Q: Which surface of the target, an acylphosphatase from Frankiaceae, does this antibody Fv cover?

Target: MPTPPSQSATSATVGGGSAGSVEPIRLTASVFGLVQGVGFRDYVRTKGRRLGLVGSATNRPDGGVDVIAEGPAEGCDALLELLVTGHTPGRTDRVEHAIGPAVGGLAGFVRR

Starting binder: VH: QITLKESGPTLVKPTQTLTLTCTVSGFSLTSYHVHWIRQPPGKALEWLGVIWHSGSTDYNAAFMSRLTITKDNSKNQVVLTMNNMDPVDTATYYCARTPKFEGYFDYWGQGTLVTVSS VL: DIQMTQSPSSLSASVGDRVTITCKASQDVEIYLAWYQQKPGKAPKLLIYDAFARHTGVPDRFSGSGYGTDFTFTISSLQPEDIATYFCQQDFELPYTFGQGTKLEIK

Co-folded model of the target and the binder:
Amino acid sequence: MPTPPSQSATSATVGGGSAGSVEPIRLTASVFGLVQGVGFRDYVRTKGRRLGLVGSATNRPDGGVDVIAEGPAEGCDALLELLVTGHTPGRTDRVEHAIGPAVGGLAGFVRR
Amino acid sequence: QITLKESGPTLVKPTQTLTLTCTVSGFSLTSYHVHWIRQPPGKALEWLGVIWHSGSTDYNAAFMSRLTITKDNSKNQVVLTMNNMDPVDTATYYCARTPKFEGYFDYWGQGTLVTVSS
Amino acid sequence: DIQMTQSPSSLSASVGDRVTITCKASQDVEIYLAWYQQKPGKAPKLLIYDAFARHTGVPDRFSGSGYGTDFTFTISSLQPEDIATYFCQQDFELPYTFGQGTKLEIK
Repeated sequence: MPTPPSQSATSATVGGGSAGSVEPIRLTASVFGLVQGVGFRDYVRTKGRRLGLVGSATNRPDGGVDVIAEGPAEGCDALLELLVTGHTPGRTDRVEHAIGPAVGGLAGFVRR
Repeated sequence: QITLKESGPTLVKPTQTLTLTCTVSGFSLTSYHVHWIRQPPGKALEWLGVIWHSGSTDYNAAFMSRLTITKDNSKNQVVLTMNNMDPVDTATYYCARTPKFEGYFDYWGQGTLVTVSS
Repeated sequence: DIQMTQSPSSLSASVGDRVTITCKASQDVEIYLAWYQQKPGKAPKLLIYDAFARHTGVPDRFSGSGYGTDFTFTISSLQPEDIATYFCQQDFELPYTFGQGTKLEIK
């Protein structure tokens, strides 16, 4: 039988898992534009989970969204690409970002 | 110039084994996943299975007892083997690729019609 | 398996018309919904992925929206070259599954 719904579909959908050891990194980004109320945080959350990342997407008081993501470098880089190119719901005007070592203490990928 | 092309027999008899080869160009089989999908005449597409970039496989449970997918990364070839063919297996067979983190098929082969009849 | 059901199964429209096709998933697939165009005797061509995102080279008149179970595909102004069968595909979980298709014809 195919996998149980949702959990095994773990959006990962990718067989073969990670090869060898992977040192997690942290992506932090602030995204500005028309990004609240347009499905942006849910999109980032869903894509983050598929990319094997933990983190958060949090509405800012100024109308932007703060994104924190930790996990494999390939996943963080893919997420950053989505944010910077604006392949996201709404309209992205500007992205500020930084990459650094993982800090830890995150569980799942959440919207706030 | 990304291409995928299916090759193999177009006519098989019931109970015979079908072997189709997907030859790819313009990308590496170690970076992308290759799937087999078929379309019976006038019907919806059916996903058969995938060989992941890593070489691991997953199969549609409806076909998994008869289905094997293998690849040779250096030859740019992905091979579908499907045992015990039946007239209901008559379809156009496609290979198609997905990016490493995605499940949408961004490039497809042109397809090959395989007719199963006695 | 997640069943994908399209409406309508066929549609006649005139050049310049706005065309809307819907796709309903039997389970929550989040954003993981793609749309394809298939002309007779040809392989499918990807138009939309992640419910809303246009694939490279796809004209602006094609758009998609939706989340969860209910998805919409729209051609804002039908062109003669858009006559084809359109279908959706979920890539939320294996086995990936496809809608039965919507055949679009000229009135």

A: Mainly a helix rich in basic residues, plus a nearby loop, a glutamate on another helix and part of the N-terminal stretch. All structures and binding effects here are computed and would need confirming by experiment. Binder residues are marked HC (heavy chain) or LC (light chain), and unmarked residues are the target's. Numbering is sequential along each chain. Each candidate is made from, and compared with, the template, the best design so far.

Q: HC Lys100 forms a salt bridge with Glu74, and HC Phe101 rests against Leu51 and Glu74. How do you rate HC lysine 100 to serine with HC phenylalanine 101 to histidine?

A: Very harmful, the predictions say. HC Ser100 has no lasting contact, HC His101 keeps only Leu51, and the pose shifts, separating HC Trp52 from Val14 and Gly15. Losing both charge pairing and hydrophobic surface probably hurts.

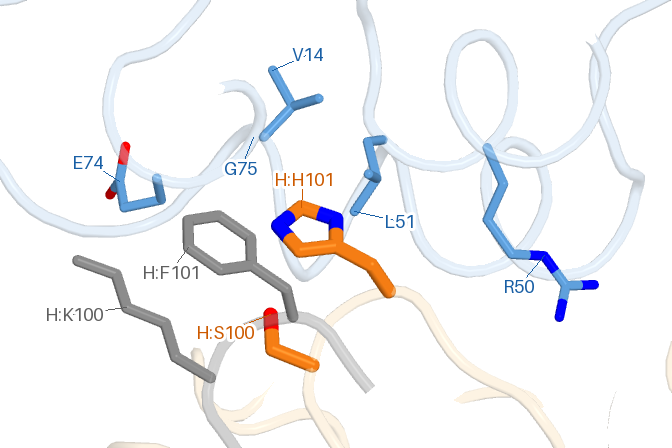
HC lysine 100 to serine and phenylalanine 101 to histidine (old gray, new orange), with target Leu51 and Glu74 (blue). Only one of the repeated predictions is pictured each time, with dashes for its possible hydrogen bonds; the text counts only contacts that most of the models share.

Q: LC Ile31 touches Tyr43, Thr46 and Lys47. LC Tyr32 meets Thr46, Lys47 and Arg50, hydrogen-bonding to Thr46's backbone, while LC Ala53 has no regular partner. Is affinity gained or lost with LC isoleucine 31 to phenylalanine, tyrosine 32 to glutamate and alanine 53 to arginine?

A: A gain is predicted, and this becomes the template. In a different pose, LC Phe31 lies against Asp42, Tyr43 and Pro89, LC Glu32 forms a salt bridge with Arg50, and LC Arg53 hydrogen-bonds to Tyr43 and His87. Any of these could contribute.

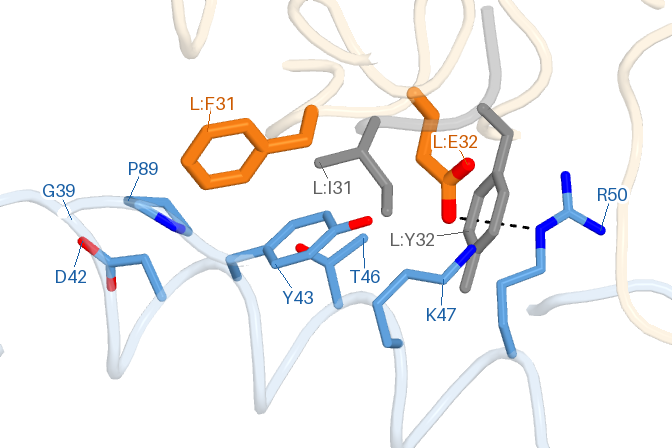
LC isoleucine 31 to phenylalanine and tyrosine 32 to glutamate, with Tyr43, Arg50 and Pro89.

Q: Next to LC Arg53, LC Phe52 covers Tyr43, Thr88 and Pro89. Do LC phenylalanine 52 to aspartate and arginine 53 to glutamate tighten the hold?

A: Seemingly not; the predicted grip loosens sharply, and no reliable pose emerges. Carboxylates probably suit this patch of rings poorly.

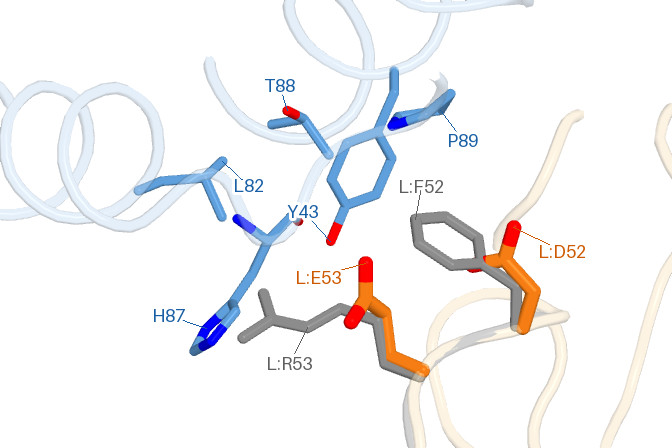
LC phenylalanine 52 to aspartate and arginine 53 to glutamate, overlaid on the earlier pose near Tyr43 and His87.

Q: HC Ser56 touches Ala9, HC Glu102 pairs with Lys47, and LC Arg53 bonds to Tyr43 and His87. Rate HC serine 56 to tryptophan, HC glutamate 102 to aspartate and LC arginine 53 to isoleucine.

A: Most likely very harmful, as modelled. HC Asp102 keeps the salt bridge, but HC Trp56 finds no stable partner and LC Ile53 only grazes Tyr43 and His87. The missing hydrogen bonds may matter.

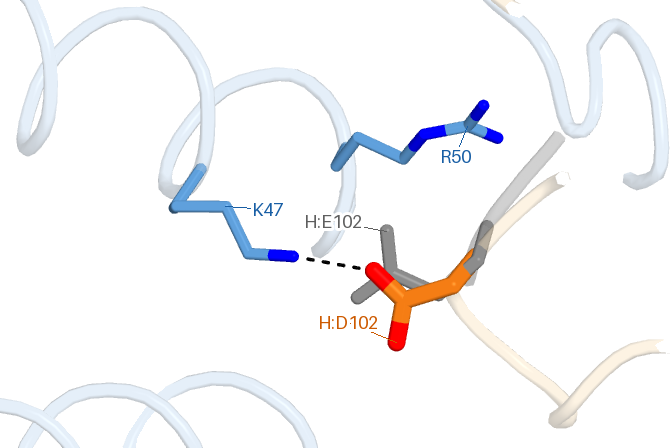
HC glutamate 102 to aspartate, with Lys47 and Arg50.

Q: Assess HC phenylalanine 101 to glutamate, at the contact with Leu51 and Glu74, plus HC glutamate 102 to tryptophan, at the Lys47 salt bridge.

A: Expect a large affinity loss. HC Glu101 touches Leu51 and makes a backbone hydrogen bond with Arg50, while HC Trp102 spans Lys47, Arg50 and Leu51. LC Glu32 picks up Lys47, but HC Lys100 loses Glu74. An acid near Leu51 and Glu74 is plausibly unwelcome.

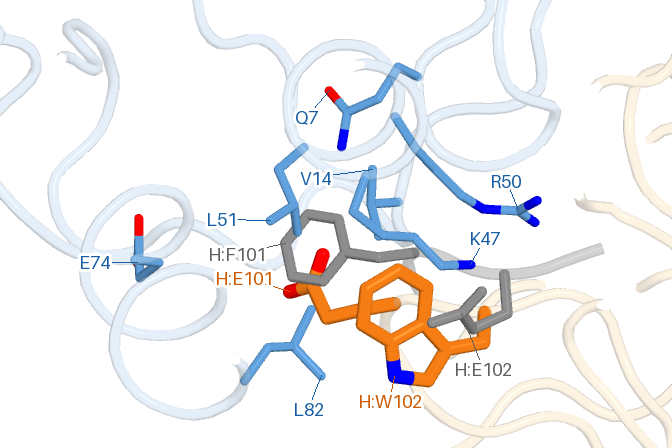
HC phenylalanine 101 to glutamate and glutamate 102 to tryptophan, with Lys47, Leu51 and Glu74.

Q: HC Gly103 brushes Arg50, which pairs with LC Glu32. Does the candidate with HC glycine 103 to serine and LC glutamate 32 to phenylalanine hold tighter?

A: Apparently not; its computed grip loosens. HC Ser103 hydrogen-bonds to Arg50 and LC Phe32 still contacts Thr46 and Arg50, but that seemingly cannot replace the salt bridge.

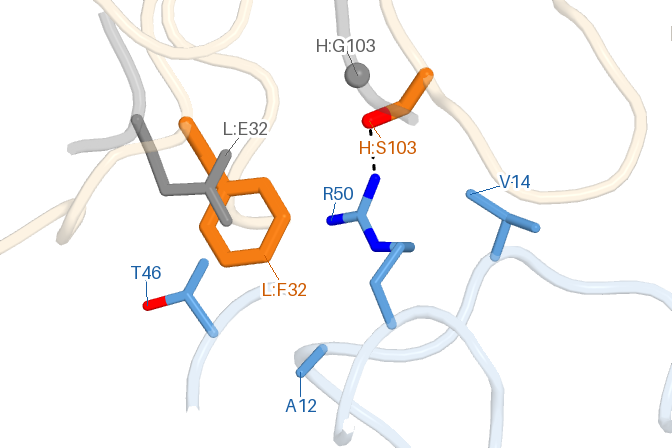
HC glycine 103 to serine and LC glutamate 32 to phenylalanine, with Thr46 and Arg50.

Q: Besides brushing HC Gly103, Arg50 makes a salt bridge and a backbone hydrogen bond with LC Asp91. LC Phe92 touches Pro2. Rate HC glycine 103 to tyrosine with LC aspartate 91 to tryptophan and phenylalanine 92 to valine.

A: Harmful, by prediction. Both new rings lean on Arg50, those polar bonds vanish, and LC Val92 makes only glancing contacts. The shifted pose may reflect crowding around Arg50.

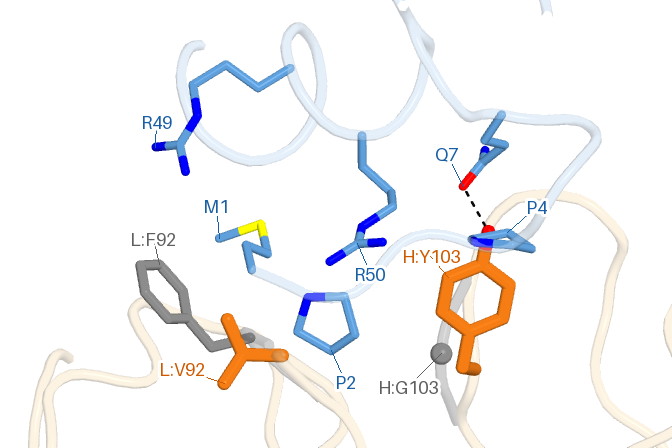
HC glycine 103 to tyrosine and LC phenylalanine 92 to valine, with Pro2, Pro4 and Arg50.

Q: LC Phe31 contacts Asp42, Tyr43 and Pro89, LC Glu32 pairs with Arg50, and LC Glu93 skims Met1. Assess LC phenylalanine 31 to leucine, glutamate 32 to glutamine and glutamate 93 to arginine.

A: Predicted affinity falls steeply. There is no dependable pose to interpret, but removing acids and adding arginine plausibly works against this basic surface.

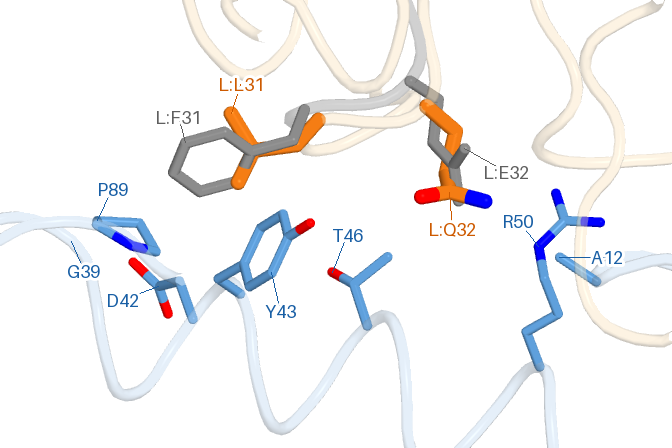
LC phenylalanine 31 to leucine and glutamate 32 to glutamine, with Tyr43 and Arg50.

Q: HC Asp58 has no consistent contact, and LC Asp91 pairs with Arg50. Do HC aspartate 58 to glutamate and LC aspartate 91 to serine tighten the hold?

A: Seemingly yes, as modelled, and this becomes the template. LC Ser91 gives up the salt bridge but keeps the backbone hydrogen bond, and HC Glu58 stays unengaged. The pose shifts, bringing LC Phe31 against Thr46. Perhaps Arg50, already paired with LC Glu32, needs no second acid.

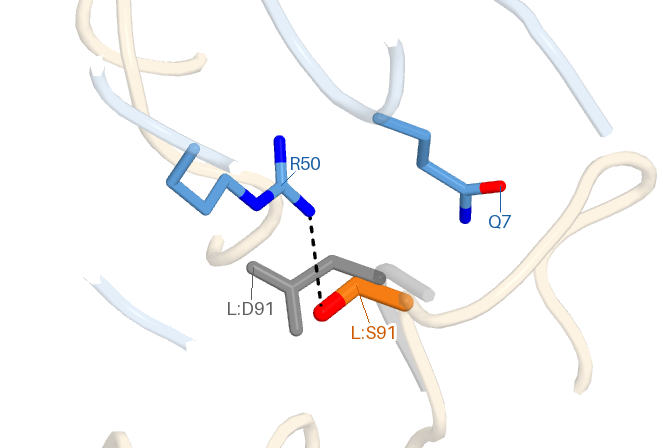
LC aspartate 91 to serine, with Gln7 and Arg50.

Q: HC Trp52 now lies against Thr3, Pro4 and Ser6, while HC Ser54 lacks a steady partner. Rate HC tryptophan 52 to lysine and serine 54 to aspartate.

A: Beneficial, the predictions suggest, so both mutations join the template. The pose shifts, but neither new residue engages the target consistently, so the contacts leave the gain unexplained.

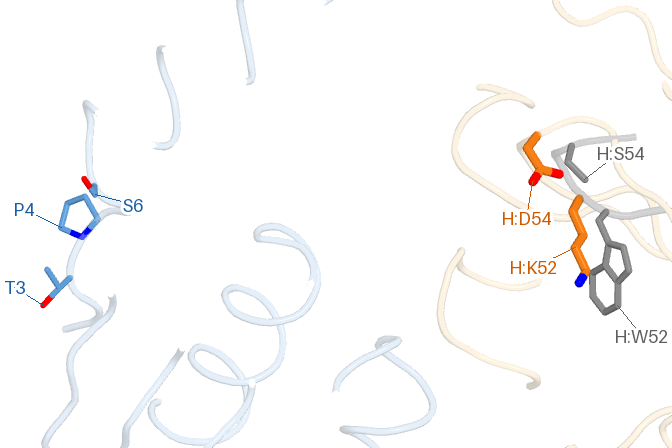
HC tryptophan 52 to lysine and serine 54 to aspartate, with Thr3, Pro4 and Ser6.

Q: LC Asp50 hydrogen-bonds to Tyr43 and pairs with Lys47, and LC Arg53 bonds to Tyr43 and His87. Assess LC aspartate 50 to valine and arginine 53 to leucine.

A: A large affinity loss is expected, with no trustworthy pose. Hydrocarbon side chains cannot make those polar bonds, which is the likely cause.

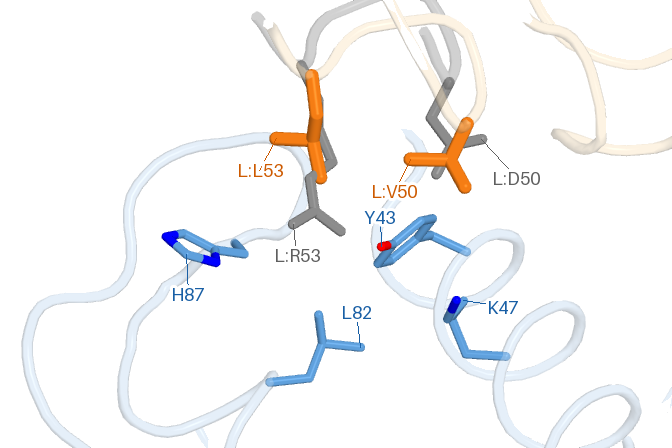
LC aspartate 50 to valine and arginine 53 to leucine, with Tyr43, Lys47 and His87.

Q: HC Phe101 covers Arg50, Leu51 and Glu74, LC Asp50 holds Tyr43 and Lys47, and LC Tyr96 hydrogen-bonds to Arg50. Does HC phenylalanine 101 to leucine, with LC aspartate 50 to methionine and tyrosine 96 to aspartate, grip better?

A: Seemingly not; the modelled grip is far weaker. HC Leu101 and LC Asp96 lose Arg50, and LC Met50 touches Tyr43 and Thr46 without polar bonds. LC Arg53 also loses its Tyr43 bond. These losses probably add up.

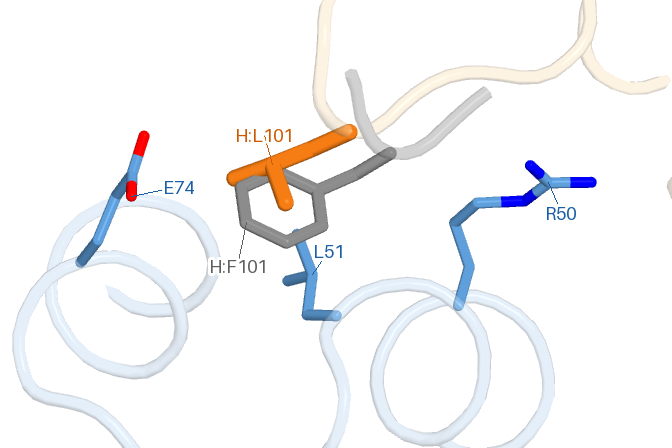
HC phenylalanine 101 to leucine, with Arg50, Leu51 and Glu74.

Q: LC Glu30 bonds to Thr46 and pairs with Arg49, while LC Asp50 and LC Phe52 both meet Tyr43. Rate LC glutamate 30 to methionine, aspartate 50 to proline and phenylalanine 52 to tyrosine.

A: Severely harmful, by prediction, and the binder cannot be placed with confidence. The acids serving Arg49 and Lys47 are gone, and proline may distort its loop.

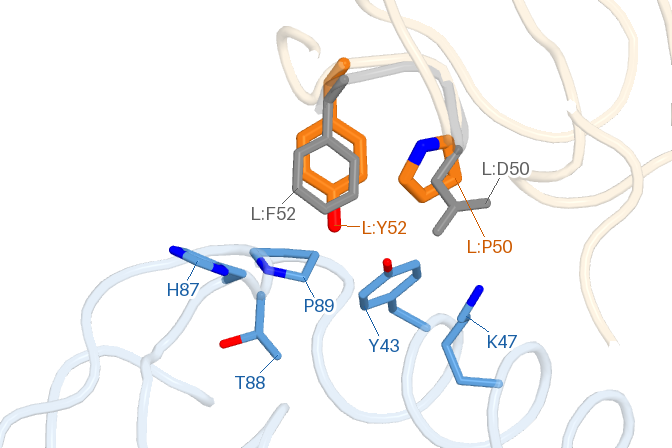
LC aspartate 50 to proline and phenylalanine 52 to tyrosine, overlaid on the earlier pose near Tyr43, Lys47 and Pro89.

Q: Assess LC aspartate 50 to threonine, at the contact with Tyr43 and Lys47, plus LC tyrosine 96 to phenylalanine, at the Arg50 hydrogen bond.

A: Computed affinity drops greatly. LC Thr50 offers Lys47 a hydrogen bond instead of a salt bridge, LC Phe96 scarcely reaches Arg50, and contacts with Tyr43, His87 and Thr88 slip. The missing charge, the missing hydroxyl or both could be responsible.

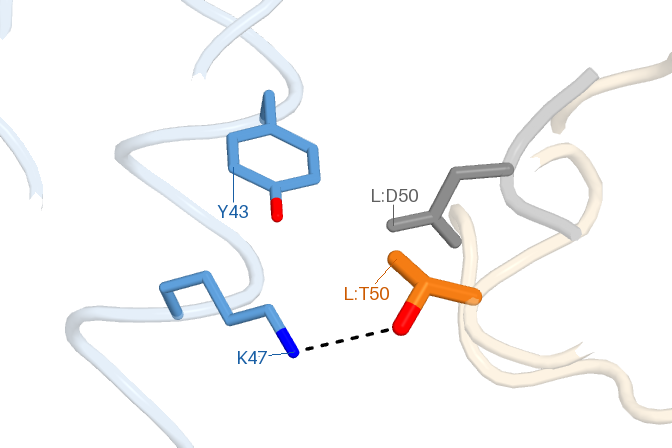
LC aspartate 50 to threonine, with Tyr43 and Lys47.

Q: HC Thr57 has no stable contact, LC Phe31 meets Asp42, Tyr43, Thr46 and Pro89, and LC Glu32 pairs with Arg50. Does HC threonine 57 to lysine, with LC phenylalanine 31 to tyrosine and glutamate 32 to phenylalanine, hold tighter?

A: Apparently not; the predicted hold weakens. HC Lys57 stays unengaged, LC Tyr31 loses Thr46 and Pro89, and Arg50 loses its salt bridge and its bond to LC Tyr96. Again, a ring seems a poor substitute for LC Glu32.

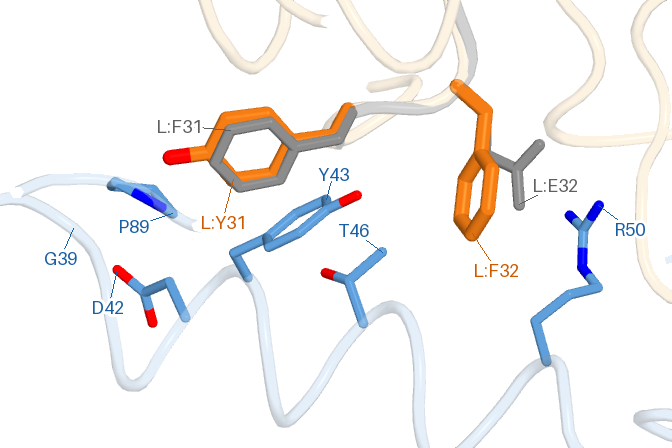
LC phenylalanine 31 to tyrosine and glutamate 32 to phenylalanine, overlaid in the new pose near Tyr43 and Arg50.

Q: Rate HC phenylalanine 101 to aspartate, facing Arg50, Leu51 and Glu74, with LC glutamate 30 to aspartate, facing Thr46 and Arg49.

A: Very harmful, as computed. HC Asp101 retains only Leu51, and the shorter LC Asp30 keeps Arg49 but loses Thr46. Reduced packing and repulsion from Glu74 may both contribute.

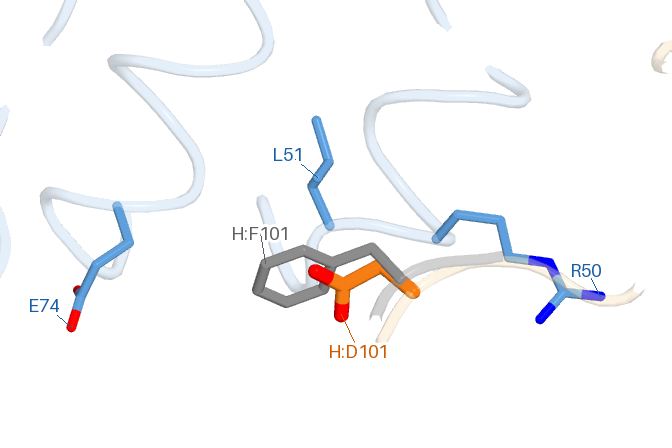
HC phenylalanine 101 to aspartate, with Arg50, Leu51 and Glu74.

Q: LC Arg53 bonds to Tyr43 and His87, and LC Ser91 has its backbone bond with Arg50. Assess LC arginine 53 to histidine and serine 91 to glutamate.

A: It is predicted to lose affinity. LC His53 bonds to Tyr43 and the His87 backbone, and LC Glu91 keeps the Arg50 bond. Such similar contacts do not explain the loss.

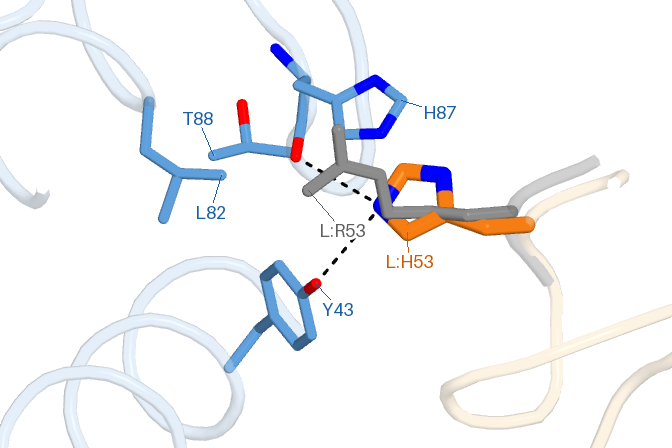
LC arginine 53 to histidine, with Tyr43 and His87.

Q: Do HC glycine 103 to serine, grazing Arg50, and LC arginine 53 to lysine, at Tyr43 and His87, tighten the grip?

A: Seemingly not; the modelled grip loosens. LC Lys53 bonds to Tyr43 and the His87 backbone, and HC Ser103 only skims Arg50. The pose shifts, costing Arg50 its packing with LC Glu32 and its bond to LC Tyr96, which may explain the decline.

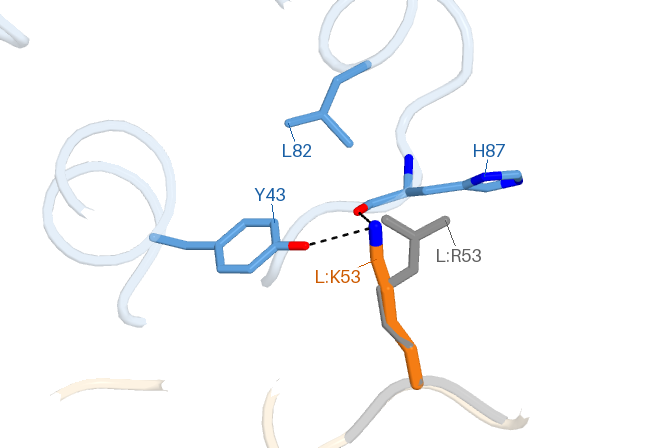
LC arginine 53 to lysine, overlaid in the new pose near Tyr43 and His87.

Q: Which design is best overall?

A: The template carrying HC Lys52, HC Asp54, HC Glu58, LC Phe31, LC Glu32, LC Arg53 and LC Ser91. It is predicted to be far better than the start, with a confidently modelled interface.

Its sequence: VH: QITLKESGPTLVKPTQTLTLTCTVSGFSLTSYHVHWIRQPPGKALEWLGVIKHDGSTEYNAAFMSRLTITKDNSKNQVVLTMNNMDPVDTATYYCARTPKFEGYFDYWGQGTLVTVSS VL: DIQMTQSPSSLSASVGDRVTITCKASQDVEFELAWYQQKPGKAPKLLIYDAFRRHTGVPDRFSGSGYGTDFTFTISSLQPEDIATYFCQQSFELPYTFGQGTKLEIK

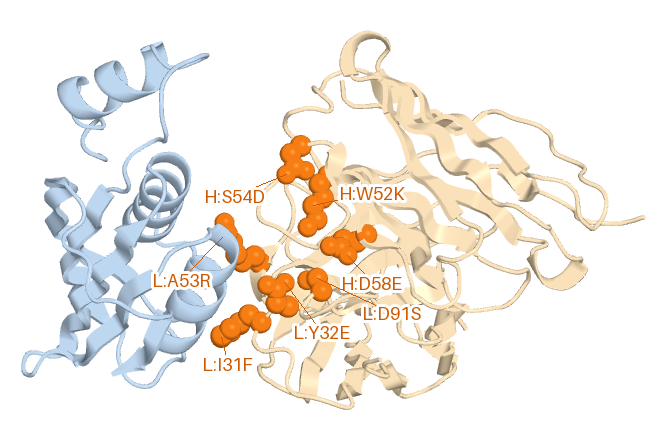
The whole complex, target pale blue and binder pale orange, with side chains that differ from the start as orange spheres.

Q: What does this target want from a binder?

A: The predictions favor acids facing the basic helix: LC Glu30 at Arg49, LC Glu32 at Arg50, and LC Asp50 and HC Glu102 at Lys47. Around Arg50 they also favor the hydroxyl of LC Tyr96 and a small, neutral LC Ser91. Tyr43 and Pro89 suit the rings of LC Phe31 and LC Phe52, with LC Arg53 linking Tyr43 to His87. HC Phe101 covers Leu51, and HC Lys100 supplies a positive partner for Glu74.

They disfavor removing those acids, putting acids at HC 101, LC 52 or LC 53, and adding bulky rings around Arg50. Every candidate combines mutations, so each single-position preference remains an inference.